A binder for this zinc ribbon domain-containing protein from Eubacteriales faces a mixed chemical problem. The site is largely helical, with leucine, methionine, alanine and aromatic side chains lying among charged and hydroxyl groups. Covering the greasy parts can drive association, but a polar group buried along the way needs a new partner to replace water.

Target sequence: MVMDQRVNDVLERMRQTAAQAAQAMGKAANAASKKTNELVSSTKVNLQIFELKNDIEALYKEVGRSVYMAHTGETVDPQEIDGKIAQIDEKVARLSCLQEELERQWPGKRCPACGKVCQPEDAFCRFCGQRL

Starting binder, a 90-residue minibinder: GSEKEIEIEGVEEKDGLKISVVEQGTKRGDHIMIFIVIKVKGKPSFMTVYIDLKENEVEVDAENIDEDYADEVADVGAKALVKSLKILLN

Structures and outcomes alike are computed, not measured, with each change judged by how a model scores the predicted interface. The binder meets the target with a sheet and a helix. Each trial alters the parent sequence, meaning the best binder so far, and a variant replaces it only by scoring higher.

Trial 1 is E63L/A70R. Binder Glu63, on strand 5, rests against target Thr43 and Lys44, while Ala70, in the helix, touches target Arg6. What follows from removing an acid and adding a base?

Result: The variant is inferior by the score. Leu63 only grazes the target, and Arg70 reaches target Val10 but puts its positive charge beside Arg6. Repulsion is a plausible cause, though either change could contribute.

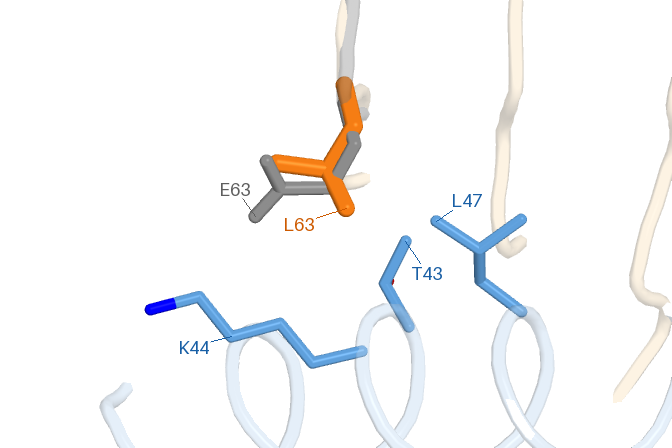
E63L near target Thr43, Lys44 and Leu47, with the old side chain gray, the new one orange and target residues blue. Each close-up shows one of several predicted models, with close polar atoms joined by dashes; the text follows the consensus of the predictions, so the two can differ.

Trial 2 is F35I/I65G. Binder Phe35, on strand 3, lies against target Asn46, Leu47 and Phe50, and the loop residue Ile65 touches target Val7. Can smaller residues serve?

Result: A large predicted loss follows, and the model cannot place the binder reliably. Trimming two hydrophobic contacts at once probably removes too much packing.

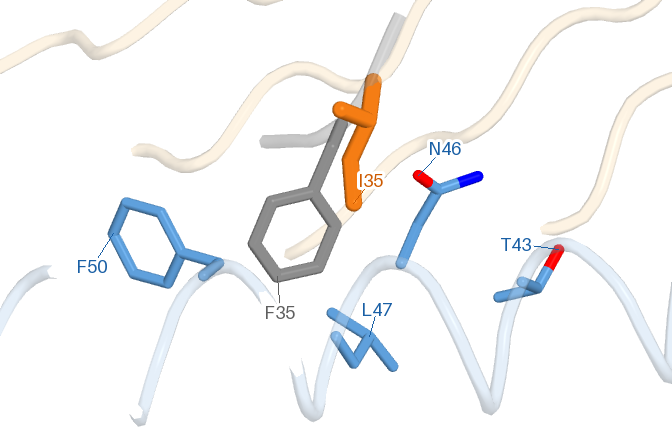
F35I with target Thr43, Asn46, Leu47 and Phe50.

Trial 3 is E3N/F46Y. Binder Glu3, on strand 1, has no lasting target contact, while Phe46, on strand 4, meets target Leu47 and Phe50. What do an amide and an added hydroxyl do?

Result: Predicted binding is stronger, and this becomes the parent sequence. Tyr46 gives up Phe50, keeps Leu47 and hydrogen bonds to target Glu51. Since Asn3 remains out of steady contact, the new bond is the likelier explanation, although the changes are not tested separately.

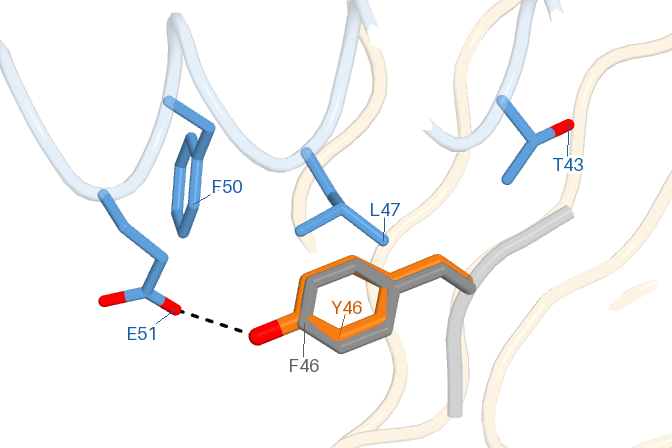
F46Y with target Thr43, Leu47, Phe50 and Glu51.

Trial 4 is T26E/M47A. Binder Thr26, on strand 2, touches target Trp106, and Met47, on strand 4, touches target Met14. How do a new charge and a shorter side chain fare?

Result: The score is essentially unchanged, so the parent sequence stays. Glu26 still meets Trp106 and Ala47 still meets Met14, suggesting that a full methionine is unnecessary here.

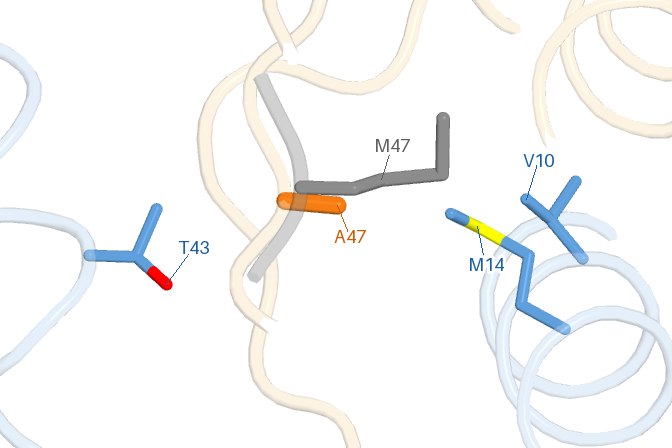
M47A with target Val10, Met14 and Thr43.

Trial 5 is T26V/E59D. Binder Thr26 borders target Trp106, and Glu59, on strand 5, brushes target Lys34, Lys35, Asn37 and Leu39. What happens with one hydroxyl fewer and a shorter acid?

Result: Predicted binding is about level, and neither change is kept. Val26 retains Trp106, and Asp59 settles against Leu39. Position 26 appears tolerant, accepting polar, charged and nonpolar side chains.

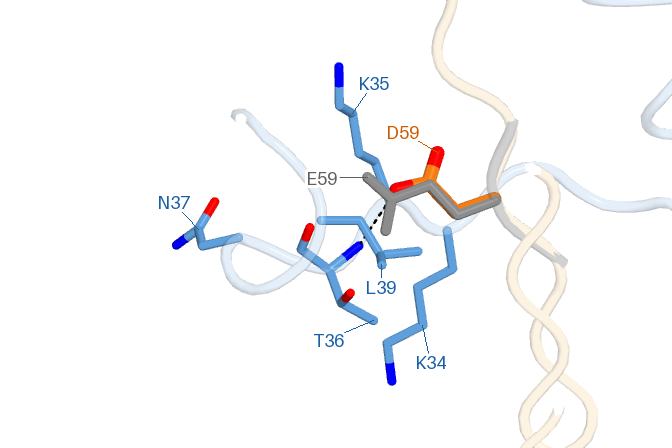
E59D with target Lys34, Lys35, Thr36, Asn37 and Leu39.

Trial 6 is H31Y/M47K. Binder His31, on strand 3, sits against target Trp106 and Pro107, and Met47 against target Met14. How does the interface take a larger ring and a positive charge?

Result: The variant is far inferior by the score, and the binder shifts. Tyr31 keeps both partners, but Lys47 leaves Met14 for target Met25, hydrogen bonding to its backbone. Given that alanine is tolerated at 47, the likely trouble is charge on a nonpolar patch, though Tyr31 may share the blame.

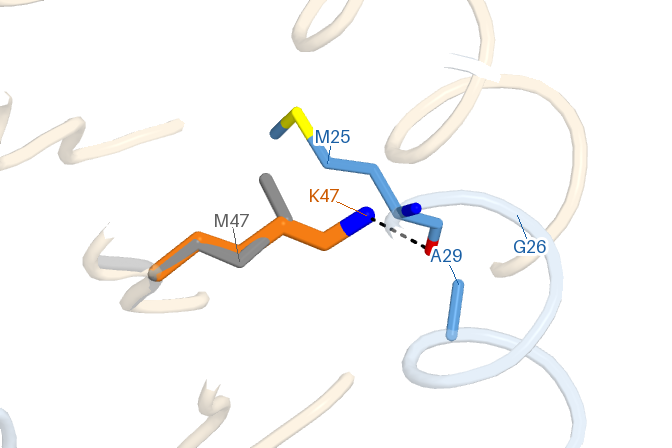
M47K with target Met25, Gly26 and Ala29, the old binder overlaid on the new pose.

Trial 7 is N56G/I65E. Binder Asn56, on strand 5, touches target Ala28 and Ala29 and shares a backbone hydrogen bond with target Asn30, while Ile65 covers target Val7. What do glycine and glutamate bring?

Result: Predicted binding is much weaker, and the binder docks differently. The Gly56 backbone now bonds to target Arg13, and Glu65 has no regular partner. A looser strand and a lost hydrophobic contact could both matter.

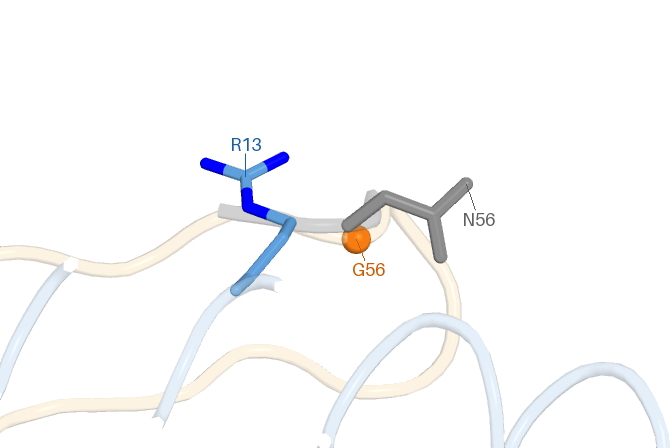
N56G with target Arg13, the old binder overlaid on the new pose.

Trial 8 is F35T/E67D. Binder Phe35 spans target Asn46, Leu47 and Phe50. Glu67, in a loop, lies near the like-charged target Asp4 and bonds through its backbone to target Arg6. Is a smaller polar residue at each site a good trade?

Result: The predicted loss is large. Thr35 hydrogen bonds to Asn46 but abandons Leu47 and Phe50, Asp67 merely skims Arg6 and Val7, and binder Tyr46 loses its bond to target Glu51. Both replacements of Phe35 accompany large losses, which suggests its ring matters, although neither is tested alone.

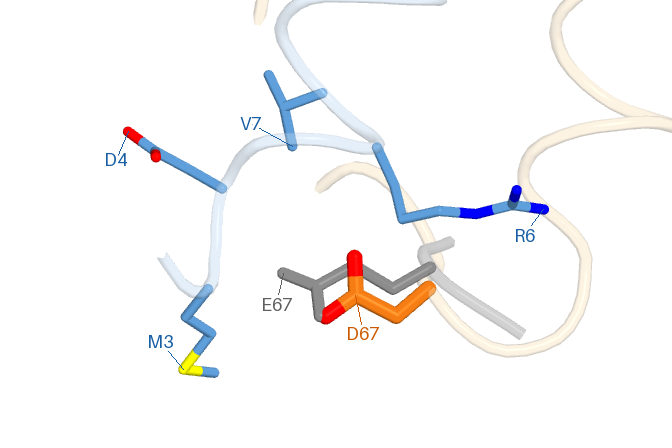
E67D with target Met3, Asp4, Arg6 and Val7.

Trial 9 is Y50L/D61E. Binder Tyr50, on strand 4, contacts target Leu39 and Pro107, and Asp61, on strand 5, hydrogen bonds to the side chain and backbone of target Thr43. What comes of dropping the ring and lengthening the acid?

Result: The score hardly moves, and the parent sequence stands. Leu50 makes only faint contact with target Ser42, while Glu61 bonds to target Ser41, Ser42 and Thr43. Either acid seems to suit this hydroxyl-rich stretch.

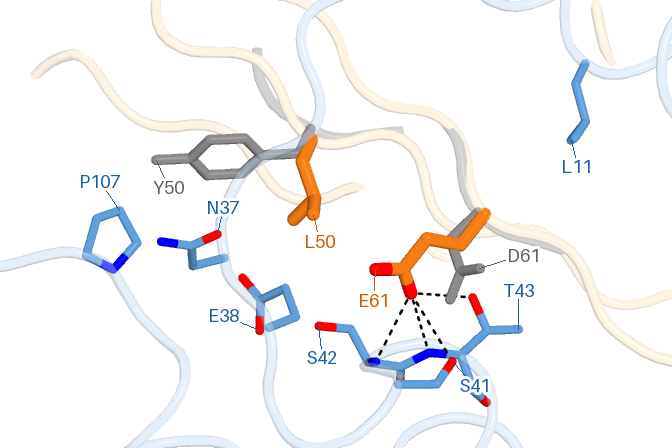
D61E and Y50L with target Leu11, Asn37, Glu38, Ser41, Ser42, Thr43 and Pro107.

Trial 10 is V58E/L89N. Binder Val58, on strand 5, nestles against target Arg15, Ala18 and Ala19, and Leu89, at the helix end, against target Met25 and Lys27. Can polar residues work beside these basic neighbors?

Result: Predicted binding is far weaker, with no dependable placement of the binder. Despite the nearby charges, both sites probably reward contact between carbon-rich surfaces.

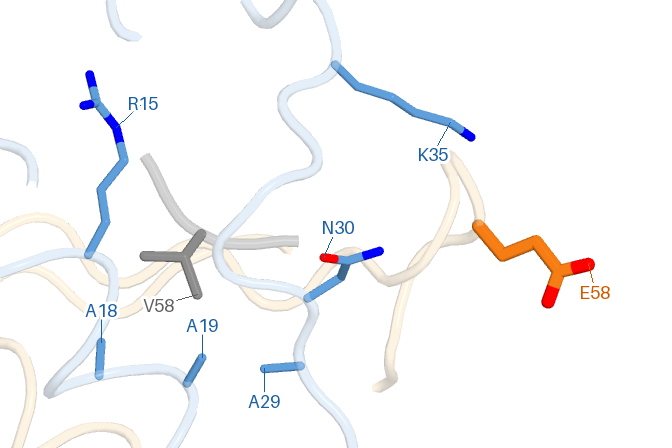
V58E with target Arg15, Ala18, Ala19, Ala29, Asn30 and Lys35, the variant overlaid on the earlier design's pose.

Trial 11 is R28M/A74L. Binder Arg28, on strand 2, forms a salt bridge with target Glu103 and leans on target Trp106. Ala74, in the helix, faces target Val10 and Arg13. What does more hydrophobic character do?

Result: This is a predicted loss. Met28 keeps Trp106 but cannot form the salt bridge, while Leu74 adds contact with target Met14. The extra packing may not repay the missing charge pair, or the leucine may itself crowd the interface.

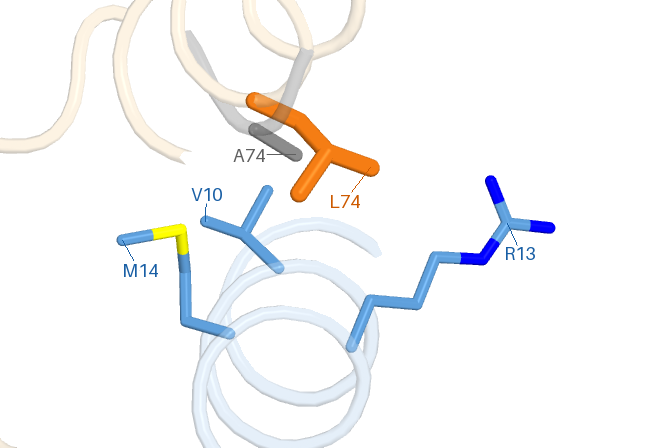
A74L with target Val10, Arg13 and Met14.

Trial 12 is D61L/E63S. Binder Asp61 hydrogen bonds to target Thr43, and Glu63 lies along target Thr43, Lys44 and Leu47. How does strand 5 manage without these two acids?

Result: The variant is far inferior by the score, and its position is uncertain. A leucine side chain cannot hydrogen bond, and serine offers little packing surface, so both may weaken the hold around Thr43.

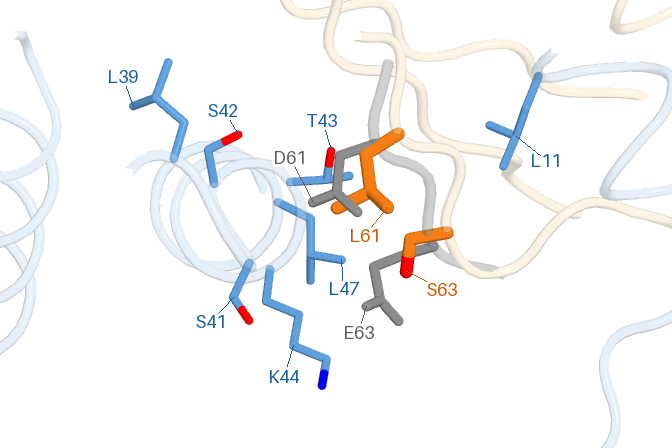
D61L and E63S with target Leu11, Leu39, Ser41, Ser42, Thr43, Lys44 and Leu47, the variant overlaid on the earlier design's pose.

Trial 13 is Y46I/E59A. Binder Tyr46 touches target Leu47 and bonds to target Glu51, while Glu59 lightly meets the target around Lys34 to Leu39. Can aliphatic side chains stand in?

Result: Predicted binding is weaker. Ile46 keeps Leu47 but has no hydroxyl for Glu51, and Ala59 remains peripheral. This fits the reading of trial 3, though losing the acid near the target's lysines may also count.

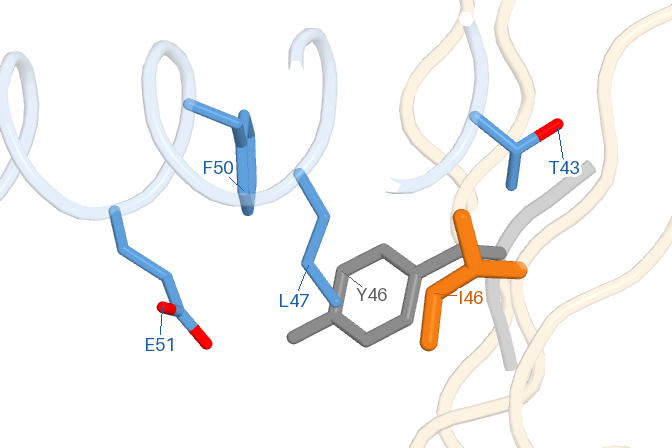
Y46I with target Thr43, Leu47, Phe50 and Glu51.

Trial 14 is Y50M/E63V. Binder Tyr50 meets target Leu39 and Pro107, and Glu63 meets target Thr43, Lys44 and Leu47. What happens when both become nonpolar?

Result: There is no clear predicted gain or loss, and the parent sequence is retained. Met50 rests on target Ser42, and Val63 preserves all the glutamate's partners. Packing thus seems to matter more than charge at 63, where leucine makes only glancing contact.

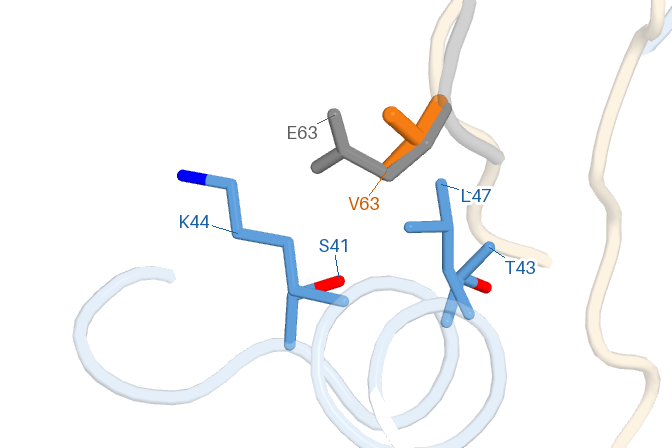
E63V with target Ser41, Thr43, Lys44 and Leu47.

Trial 15 is V37A/A62L. Binder Val37, on strand 3, touches target Phe50, while Ala62, on strand 5, just reaches target Leu11 and Thr43. What follows from moving bulk between them?

Result: The variant is inferior by the score. Ala37 still touches Phe50, and Leu62 gains target Val7, Val10 and Leu11, so these contacts do not explain the loss. Elsewhere, binder Thr48 loses a backbone bond to target Thr43, perhaps because the sheet sits differently.

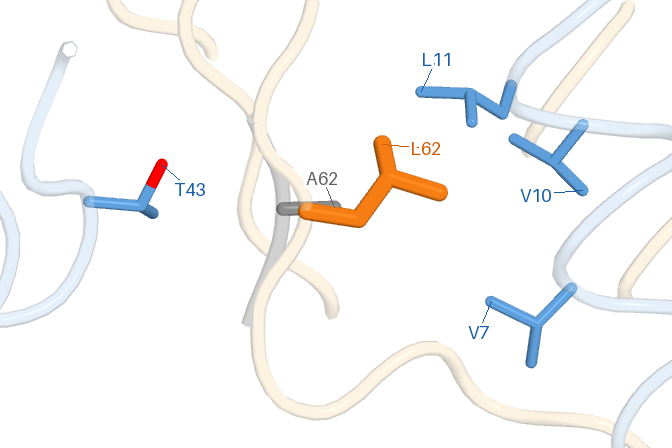
A62L with target Val7, Val10, Leu11 and Thr43.

Trial 16 is S2N/V60A. Binder Ser2, in a loop, has no consistent target partner, while Val60, on strand 5, presses on target Leu11, Met14 and Arg15. What do a new amide and a trimmed side chain do?

Result: A predicted gain makes this the parent sequence. Asn2 still lacks a partner, and Ala60 keeps only Leu11, while binder Leu85 and Leu89 pick up target Ala18 and Ala22. The smaller residue may let the helices settle together, but that is an inference from a paired change.

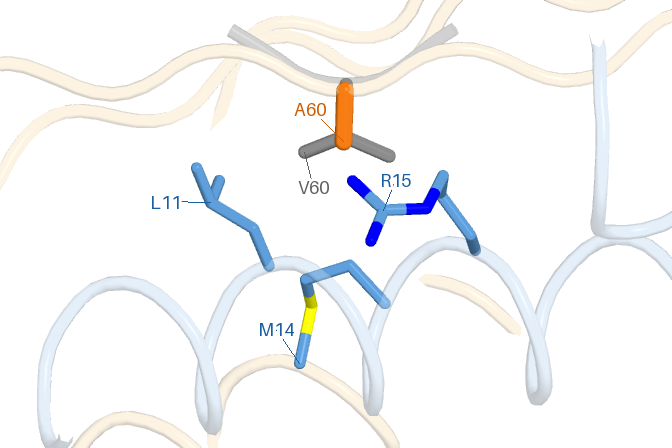
V60A with target Leu11, Met14 and Arg15.

The best design overall carries S2N/E3N/F46Y/V60A. Its interface is confidently modelled, and its predicted binding is far stronger than that of the starting binder.

Final sequence: GNNKEIEIEGVEEKDGLKISVVEQGTKRGDHIMIFIVIKVKGKPSYMTVYIDLKENEVEADAENIDEDYADEVADVGAKALVKSLKILLN

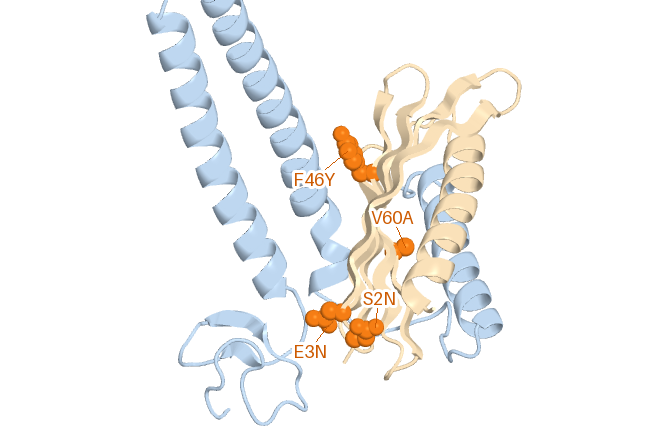
The final complex, with the target pale blue, the binder pale orange and side chains that differ from the start as orange spheres.

Because changes come in pairs, the lessons for single positions are provisional. The predictions favor hydrophobic cover from binder Phe35 over target Leu47 and Phe50, Ile65 over Val7, Val58 over Arg15 and Ala19, and Leu89 over Met25. They also favor polar groups with matching partners: binder Tyr46 for target Glu51, Arg28 for Glu103, and an acid at 61 near the stretch around Thr43.

Along the target helix bearing Val10, Leu11 and Met14, the predictions favor alanine at binder positions 60, 62 and 74 over the larger residues tried. Binder positions 26 and 50 look tolerant, and 63 accepts glutamate or valine. The changes to avoid are those that accompany predicted losses: charge at binder 47, 58 or 65, arginine facing target Arg6, glycine at binder 56 or 65, and removal of the ring at 35.